# Remodelling a minibinder against the DsbD N-terminal domain

The binder covered a mixed surface on a Deinococcus protein containing the N-terminal domain of the thiol:disulfide interchange protein DsbD. Exposed strands and neighbouring loops offered nonpolar patches bordered by charged side chains. All structures and binding effects described here were computed, and none was measured.

Target sequence: MRPLPLLLAPLLLSAGVAGATPLTVEVRFDLHGVLVNRAAPSALTLHGPGRAPLPVRLSGPASVTHPESFGLLLPVRVTLPAAPAGELRLRGPLFVCGLRERVCRRVDLNLPVPVTAGAARVTVTDADLAPRRSLWPGR

Starting binder, with 64 residues: MNEKEKEDFELYITYKLKSGKFKFLGIDLDNVSLKEVKEIIDEIEKLLEKNGMEMRSFFPHLKD

Backbone model:
């Protein structure tokens, strides 16, 4: 009779990932030199392998002096059903203005979101939103 | 680069309605110079003001 043990070995590999634990991803904003516009189509999403991108909805009170912009961006918590098999990234356009400027910019974010000990956290900073190309003035 | 070089832009503008609501407008601009983009922005602002609205911010973005 033929041995069948070789046919059973692959089945054990397929059972190893069934019980994934939900992952909470926290997106924070630590912005001091720029404001994110509320009316422009800023649109951030979380991207990971094997899943549809999930929106990161911006919220917070309007700026008193620049009411078309957020005065404070609140942290955003997004729950994934499971940690991704690969790198998690925060992507998308933000529309930002300096505090005294009407000439503003679109910044296309593409930030890694590290997953450490069952938590995922990213902080968007002024440096992440710095101009890469100068159109106005002098560039 | 300089104001004579032709580029493709996406131009976003935010403006305030008479009601006080903030809105945006997105326009693709093909094969225009930076000078022409500035002129377009100025004309849009004039048109908005003529109709009781206010341009707030503009976002010229090079398409690459």
């Amino acid at each position: 009779m033929r041995p069948l043990p070789l046919l059973l070995a692959p089945l054990l590999l397929s059972a190893g990932v069934a019980g994934a634990t939900p992952l909470t991803v926290e997106v924070r904003f630590d912005l001091h030199g720029v404001l994110v516009n509320r009316a422009a189509p800023s649109a951030l999403t979380l991207h990971g392998p094997g899943r549809a991108p999930l929106p990161v909805r911006l919220s917070g009170p309007a700026s008193v002096t620049h009411p078309e912009s957020f005065g404070l961006l609140l942290p955003v918590r997004v729950t994934l059903p499971a940690a991704p098999a690969g790198e998690l990234r925060l992507r998308g356009p933000l529309f930002v203005c300096g505090l005294r400027e009407r000439v503003c910019r679109r910044v296309d974010l593409n930030l890694p979101v590290p997953v450490t000990a069952g938590a995922a956290r990213v902080t968007v900073t002024d440096a992440d939103l710095a101009p890469r190309r100068s159109l106005w003035p002098g560039r | 680069m300089n104001e004579k070089e032709k580029e493709d832009f996406e131009l976003y503008i935010t403006y305030k309605l008479k009601s006080g609501k903030f809105k945006f407008l997105g326009i693709d601009l093909d094969n225009v110079s930076l000078k022409e983009v500035k002129e377009i922005i100025d004309e849009i602002e004039k048109l908005l003001e003529k109709n009781g609205m206010e341009m707030r911010s503009f976002f010229p973005h090079l398409k690459d």

The binder's third strand ran alongside target R102 to C104, while its first two strands faced target A39, A40, P41, E68, F95 and R106. Its helix lay against target W136. Each design was made from the best one so far, the baseline, and compared with it. Replacements always refer to the binder.

## M1E and F22R

M1E at the N-terminus and F22R in the second strand were predicted to weaken binding. Position 1 made no lasting contact either way. Binder F22 had rested against target P67 and E68. Arginine formed a salt bridge with E68, but left P67 and brought positive charge near target R38, which may have outweighed the new pairing.

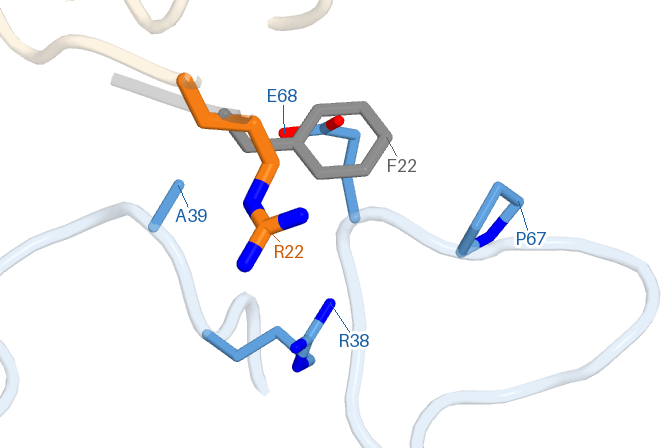
F22R near target R38, A39, P67 and E68, with the old side chain gray, the new one orange and target residues blue. Only one of the repeated predictions is pictured each time, with dashes for its possible hydrogen bonds; some don't hold up in repeat predictions, and the text doesn't count them.

## E10Q and F59L

E10Q in the first strand, with F59L in the third, was inferior by the score. Neutral glutamine gave up the salt bridge to target R106. Binder F59 had nestled among target N37, A40, F95, C97, C104 and R105, and the smaller leucine no longer reached N37, A40 or C97. Either loss could have mattered.

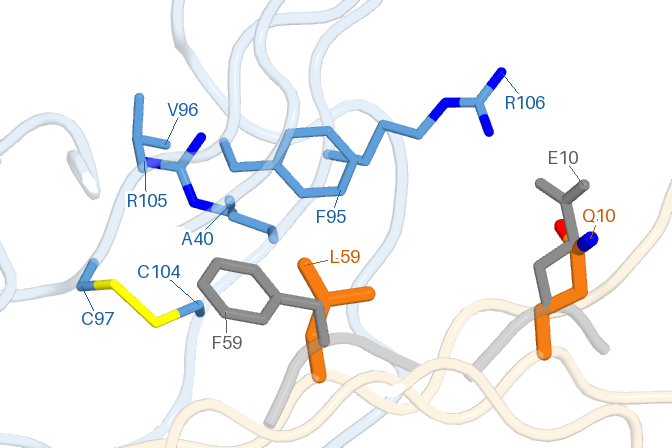
F59L and E10Q with target A40, F95, C97, C104 and R106.

## F24Y and F58Y

F24Y and F58Y, in the second and third strands, gave a predicted gain and were carried forward. Binder Y24 covered target A39, A40 and P41 just as phenylalanine had. Binder Y58 kept the backbone hydrogen bonds to target R102 and C104 and still lay against R102 and V103. Both sites accommodated a hydroxyl, but the contacts did not explain the gain.

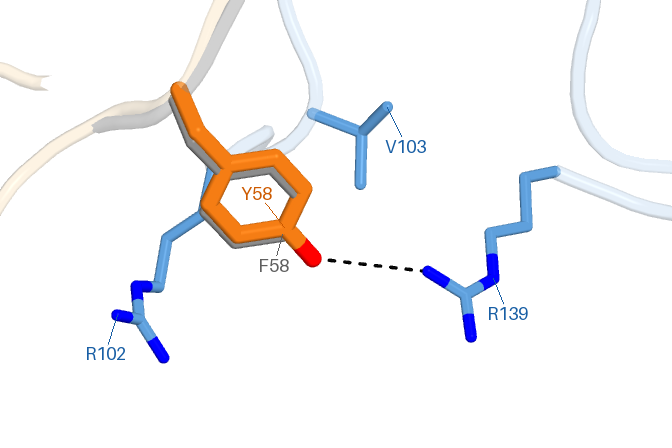
F58Y with target R102, V103 and R139.

## Y12F, K23N, L34K and H61L

Combining Y12F, K23N, L34K and H61L produced a predicted loss. Without its hydroxyl, binder F12 stayed against target P41 and F95 but could not hydrogen-bond to R106, a plausible cost. In the helix, binder K34 traded target L135 for P137 while keeping W136. Binder N23 still grazed target A39, and binder L61 still touched target R106.

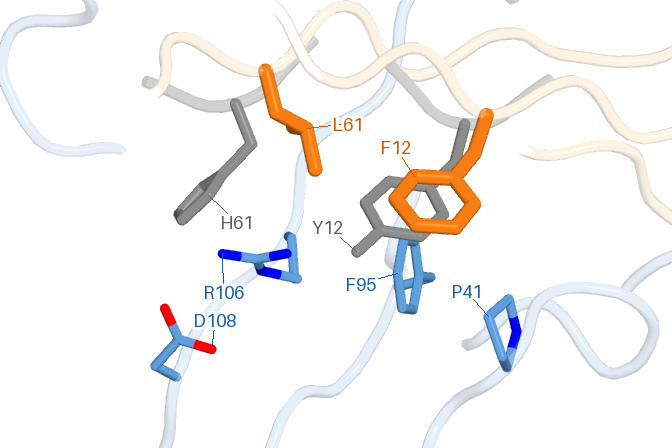
Y12F and H61L with target P41, F95, R106 and D108.

## F22I and L34I

F22I together with L34I was predicted to weaken binding. Binder I34 met target L135 and W136, as leucine had. Binder I22 touched target A39 and E68 but, like arginine earlier, missed P67. A flat ring may have suited that proline better than a branched chain did.

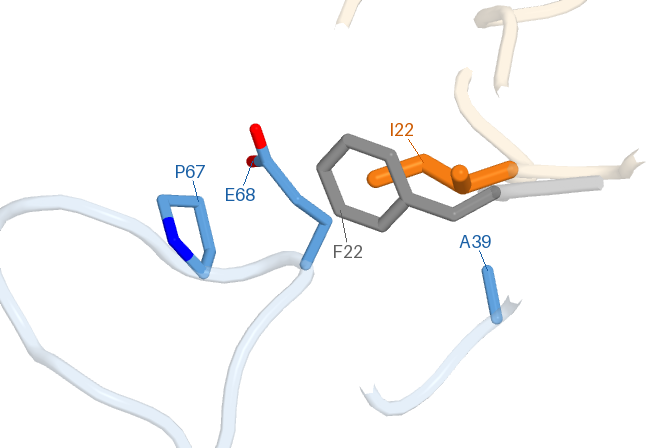
F22I with target A39, P67 and E68.

## R56Q and P60F

R56Q and P60F, both in the third strand, were far inferior by the score. The binder could not be placed reliably, so only the old contacts offered clues. Binder R56 had paired with target E68 and hydrogen-bonded to the backbone of R102, while binder P60 had fitted against target L135 and W136. Removing the charge or replacing the compact, rigid proline could have upset the strand.

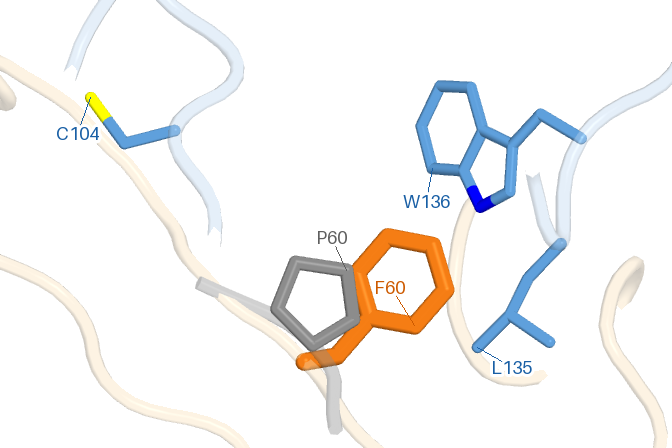
P60F with target C104, L135 and W136.

## F9Y, F22R, L34F and E45N

The design with F9Y, F22R, L34F and E45N showed a large predicted loss. Binder R22 again paired with target E68, missed P67 and approached target R38. In the helix, binder N45 gave up the salt bridge to target R102. Binder Y9 lost a faint contact with target L135, while binder F34 added one with target P137. The changes at 22 and 45 seemed the likeliest costs.

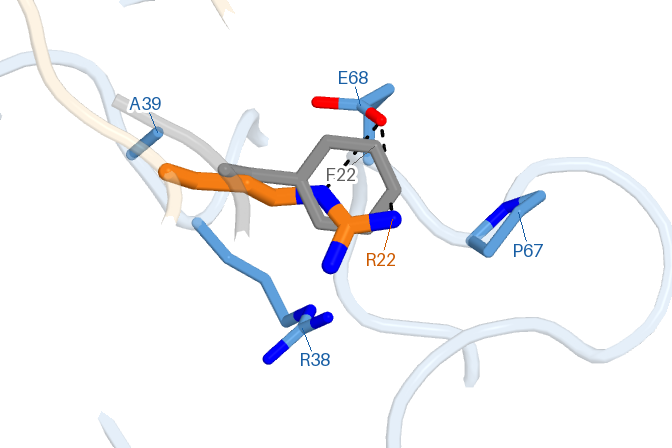
F22R with target R38, A39, P67 and E68.

## T14V and M55L

T14V in the first strand and M55L in the third were predicted to strengthen binding, and both entered the baseline. Valine has threonine's shape with a methyl in place of the hydroxyl. It kept target A39 and A40 and added N37 and E68, while binder S57 gained a hydrogen bond to target N37. Position 55 only brushed target R102 before and after, so a better nonpolar fit at 14 was the likelier, though unproven, explanation.

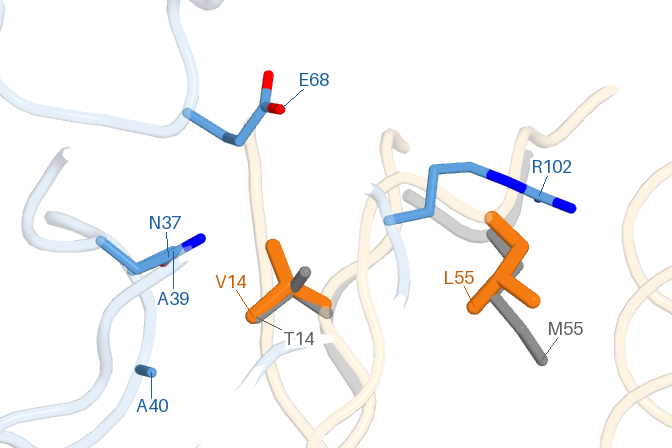
T14V and M55L with target N37, A39, A40, E68 and R102.

## L34F and Y58W

L34F with Y58W left predicted binding about the same, and the baseline stood. Binder F34 kept target W136. Binder W58 retained target V103 and both backbone hydrogen bonds, although its side chain left R102. The larger rings brought no evident benefit.

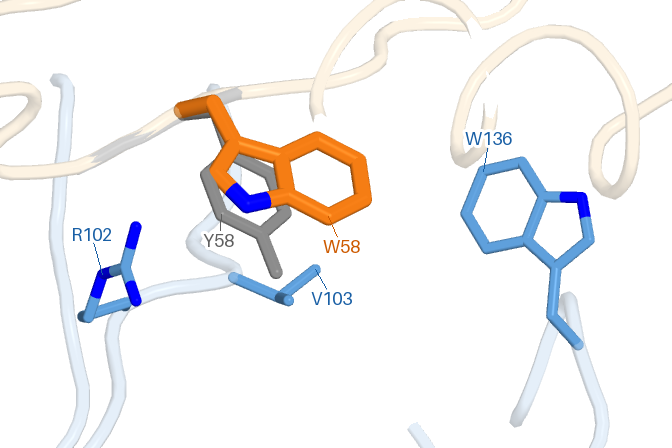
Y58W with target R102, V103 and W136.

## L34I and K38R

The helix replacements L34I and K38R were roughly level with the baseline by the score and were not retained. Binder I34 reached target L135 as well as W136, and the binder's new arginine lay against W136 as lysine had. Both preserved the original chemistry. In hindsight, this pointed to F22I as the cost in the earlier design with L34I.

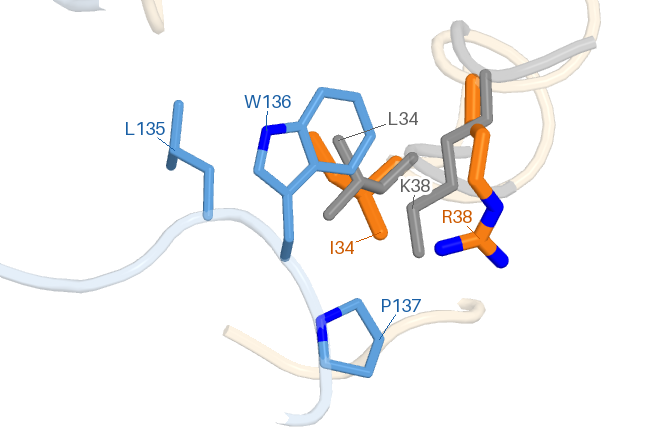
L34I and K38R with target L135, W136 and P137.

## E45W and P60H

E45W and P60H were predicted to weaken binding greatly. Neither new side chain held a contact, so the salt bridge to target R102 and the proline's contact with target W136 both disappeared. Binder Y58 also lost its backbone hydrogen bond to target R102, suggesting that the strand pairing had loosened.

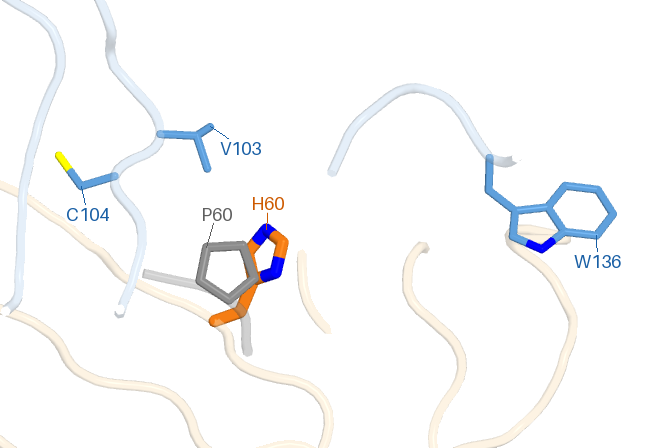
P60H with target V103, C104 and W136.

## L55M and F59R

A design carrying L55M and F59R suffered a large predicted loss, and its position on the target was uncertain. L55M merely restored the starting residue at the edge of the interface. F59R was more suspect, because it introduced a positive charge where a ring had sat among target F95, C97 and C104, next to R105.

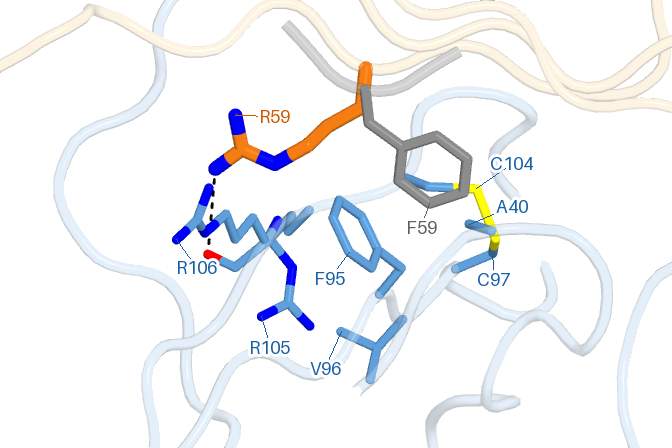
F59R with target A40, F95, C97, C104, R105 and R106.

## L34V and K38I

L34V and K38I made essentially no predicted difference, leaving the baseline in place. Binder V34 still reached target W136, whereas binder I38 lost touch with it. The lysine's contact there appeared dispensable.

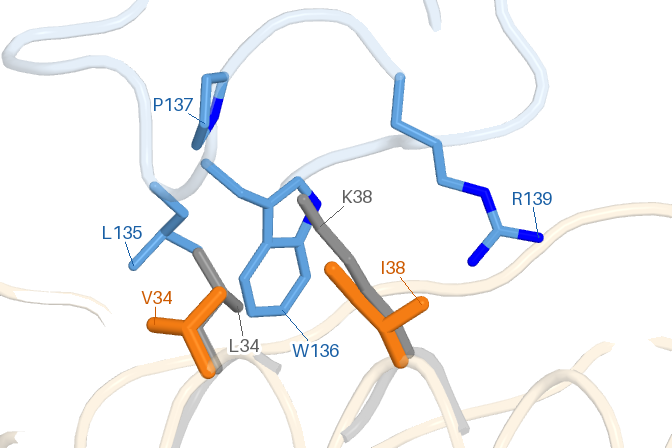
L34V and K38I with target L135, W136, P137 and R139.

## V37A and R56M

V37A in the helix, paired with R56M, was inferior by the score. Binder A37 gained a contact with target W136. Binder M56 lay against target E68 as arginine had, but could not form the salt bridge, suggesting that the charge mattered beyond the long side chain.

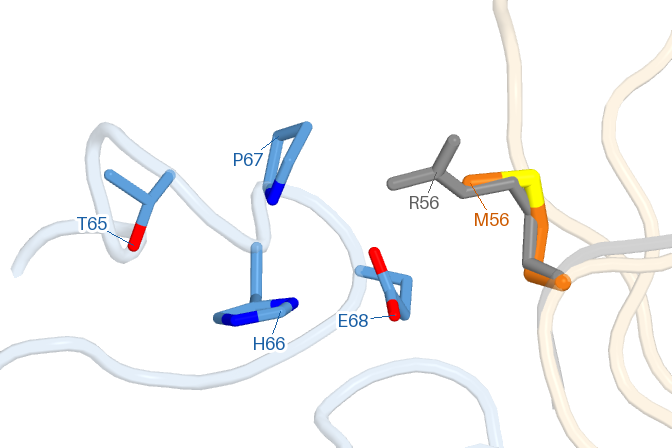
R56M with target T65, H66, P67 and E68.

## E10L, F22E, Y24Q and L55Y

E10L, F22E, Y24Q and L55Y brought a large predicted loss. The binder adopted a different pose, with none of these positions in sustained contact. The partner for target R106 at position 10 was gone, as were the rings covering target A39 to P41 and P67. An acid at 22 could also have been repelled by target E68.

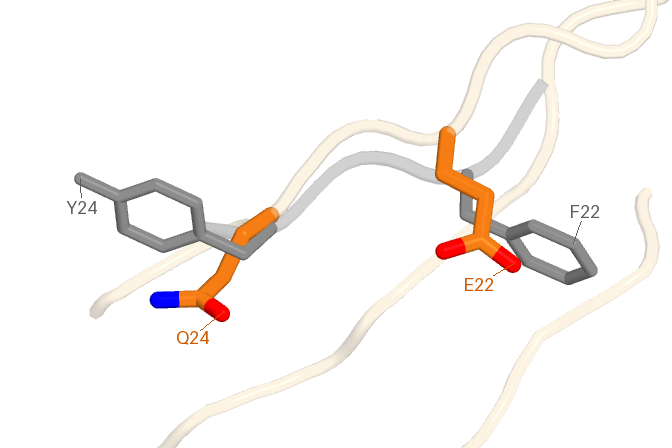
F22E and Y24Q, with the old binder superimposed on the new pose and no target residue near enough to draw.

## N31D, L34I, I41V and Y58I

N31D, L34I, I41V and Y58I were superior by the score and formed the new baseline. Binder I58 preserved the backbone hydrogen bonds to target R102 and C104 and the side-chain contacts with R102 and V103. Its branching may have favored the strand conformation. Binder I34 added target L135, binder V41 grazed target W136, and binder D31, in the second strand, stayed clear of the target. No single replacement could be credited.

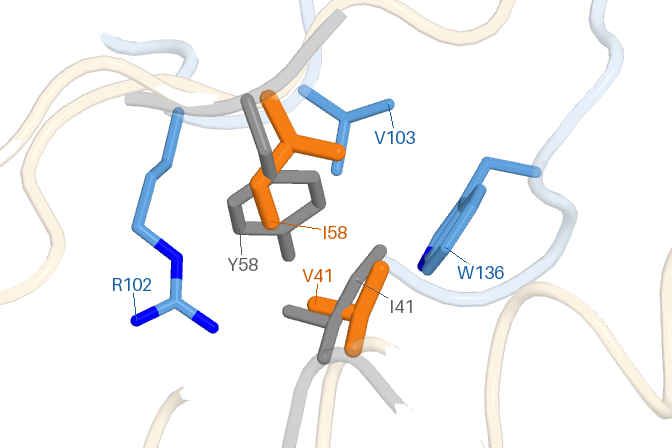
Y58I and I41V with target R102, V103 and W136.

## V14N, Y24F, G26F and H61Q

V14N, Y24F, G26F and H61Q were predicted to weaken binding sharply. Binder N14 hydrogen-bonded to target N37 but left A39 and A40, and binder S57 lost its own bond to N37. Binder F24 broadened its contacts, and binder Q61 kept target R106. Polarity at 14 was a plausible cost, although binder F26, away from the target, might have strained the fold.

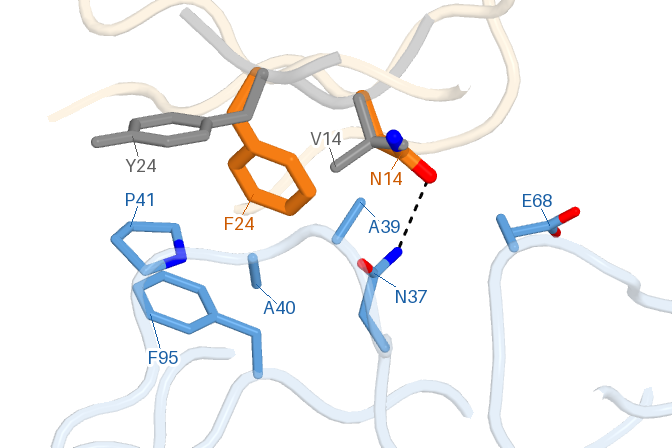
Y24F and V14N with target N37, A39, A40, P41, E68 and F95.

## V14H, F22R, D42Y and F59M

With V14H, F22R, D42Y and F59M, the design was far inferior by the score, and no dependable binding geometry emerged. Binder D42 had not contacted the target. The other replacements removed the valine over target A39 and A40, the ring against P67 and the ring beside F95, and their effects could not be separated.

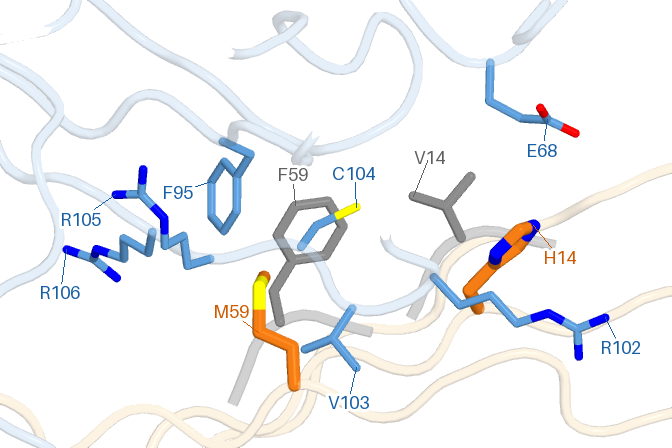
F59M and V14H with target E68, F95, R102, C104 and R106.

## E10S, F22Y, Y24E and E45I

E10S, F22Y, Y24E and E45I resulted in a large predicted loss. Binder Y22 kept target P67 and E68 and added a hydrogen bond to E68. However, binder S10 and I45 gave up the salt bridges to target R106 and R102, and binder E24 only skimmed target A39. These losses probably outweighed anything the new hydroxyl offered.

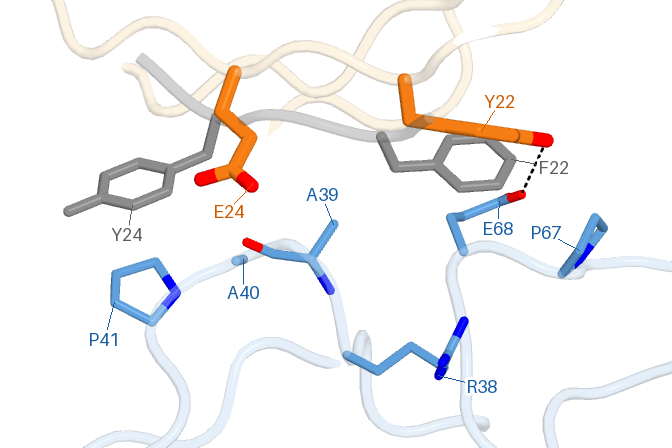
F22Y and Y24E with target R38, A39, A40, P41, P67 and E68.

## The resulting binder

The best design came from the step that added N31D, L34I, I41V and Y58I, and it also carried T14V, F24Y and M55L. It was far superior to the start by the score, with a confidently predicted interface.

Final sequence: MNEKEKEDFELYIVYKLKSGKFKYLGIDLDDVSIKEVKEIVDEIEKLLEKNGMELRSIFPHLKD

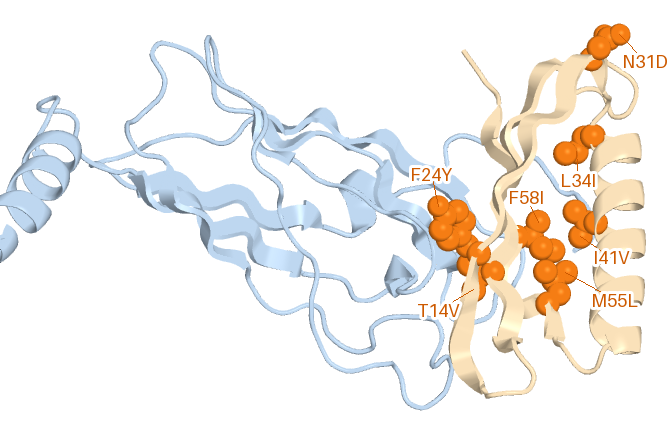
The whole final complex, with the target pale blue, the binder pale orange and side chains that differ from the start as orange spheres.

## What this target wants from a binder

The predictions favored a strand paired through binder position 58 with the backbone of target R102 and C104. Aromatic residues and isoleucine all supported that pairing. Beside it, they favored phenylalanine at 59, against target F95, C97 and C104, and proline at 60, against target V103 and W136.

Over the target's loops, the preferred binder residues were valine at 14, a ring at 24 covering A39 to P41, and phenylalanine at 22 against P67. Around the rim, the predictions favored complementary charges: binder E10 for target R106, binder E45 for target R102 and binder R56 for target E68. Binder Y12 supplied a further hydrogen bond to target R106. Near target W136, the helix tolerated several hydrophobic residues at 34 and appeared permissive at 38.

Because replacements came in groups, these preferences remained inferences. The predictions argued against removing the salt bridges, replacing binder F59 or P60, putting strongly polar side chains at 14 or 24, and giving up the ring at 22.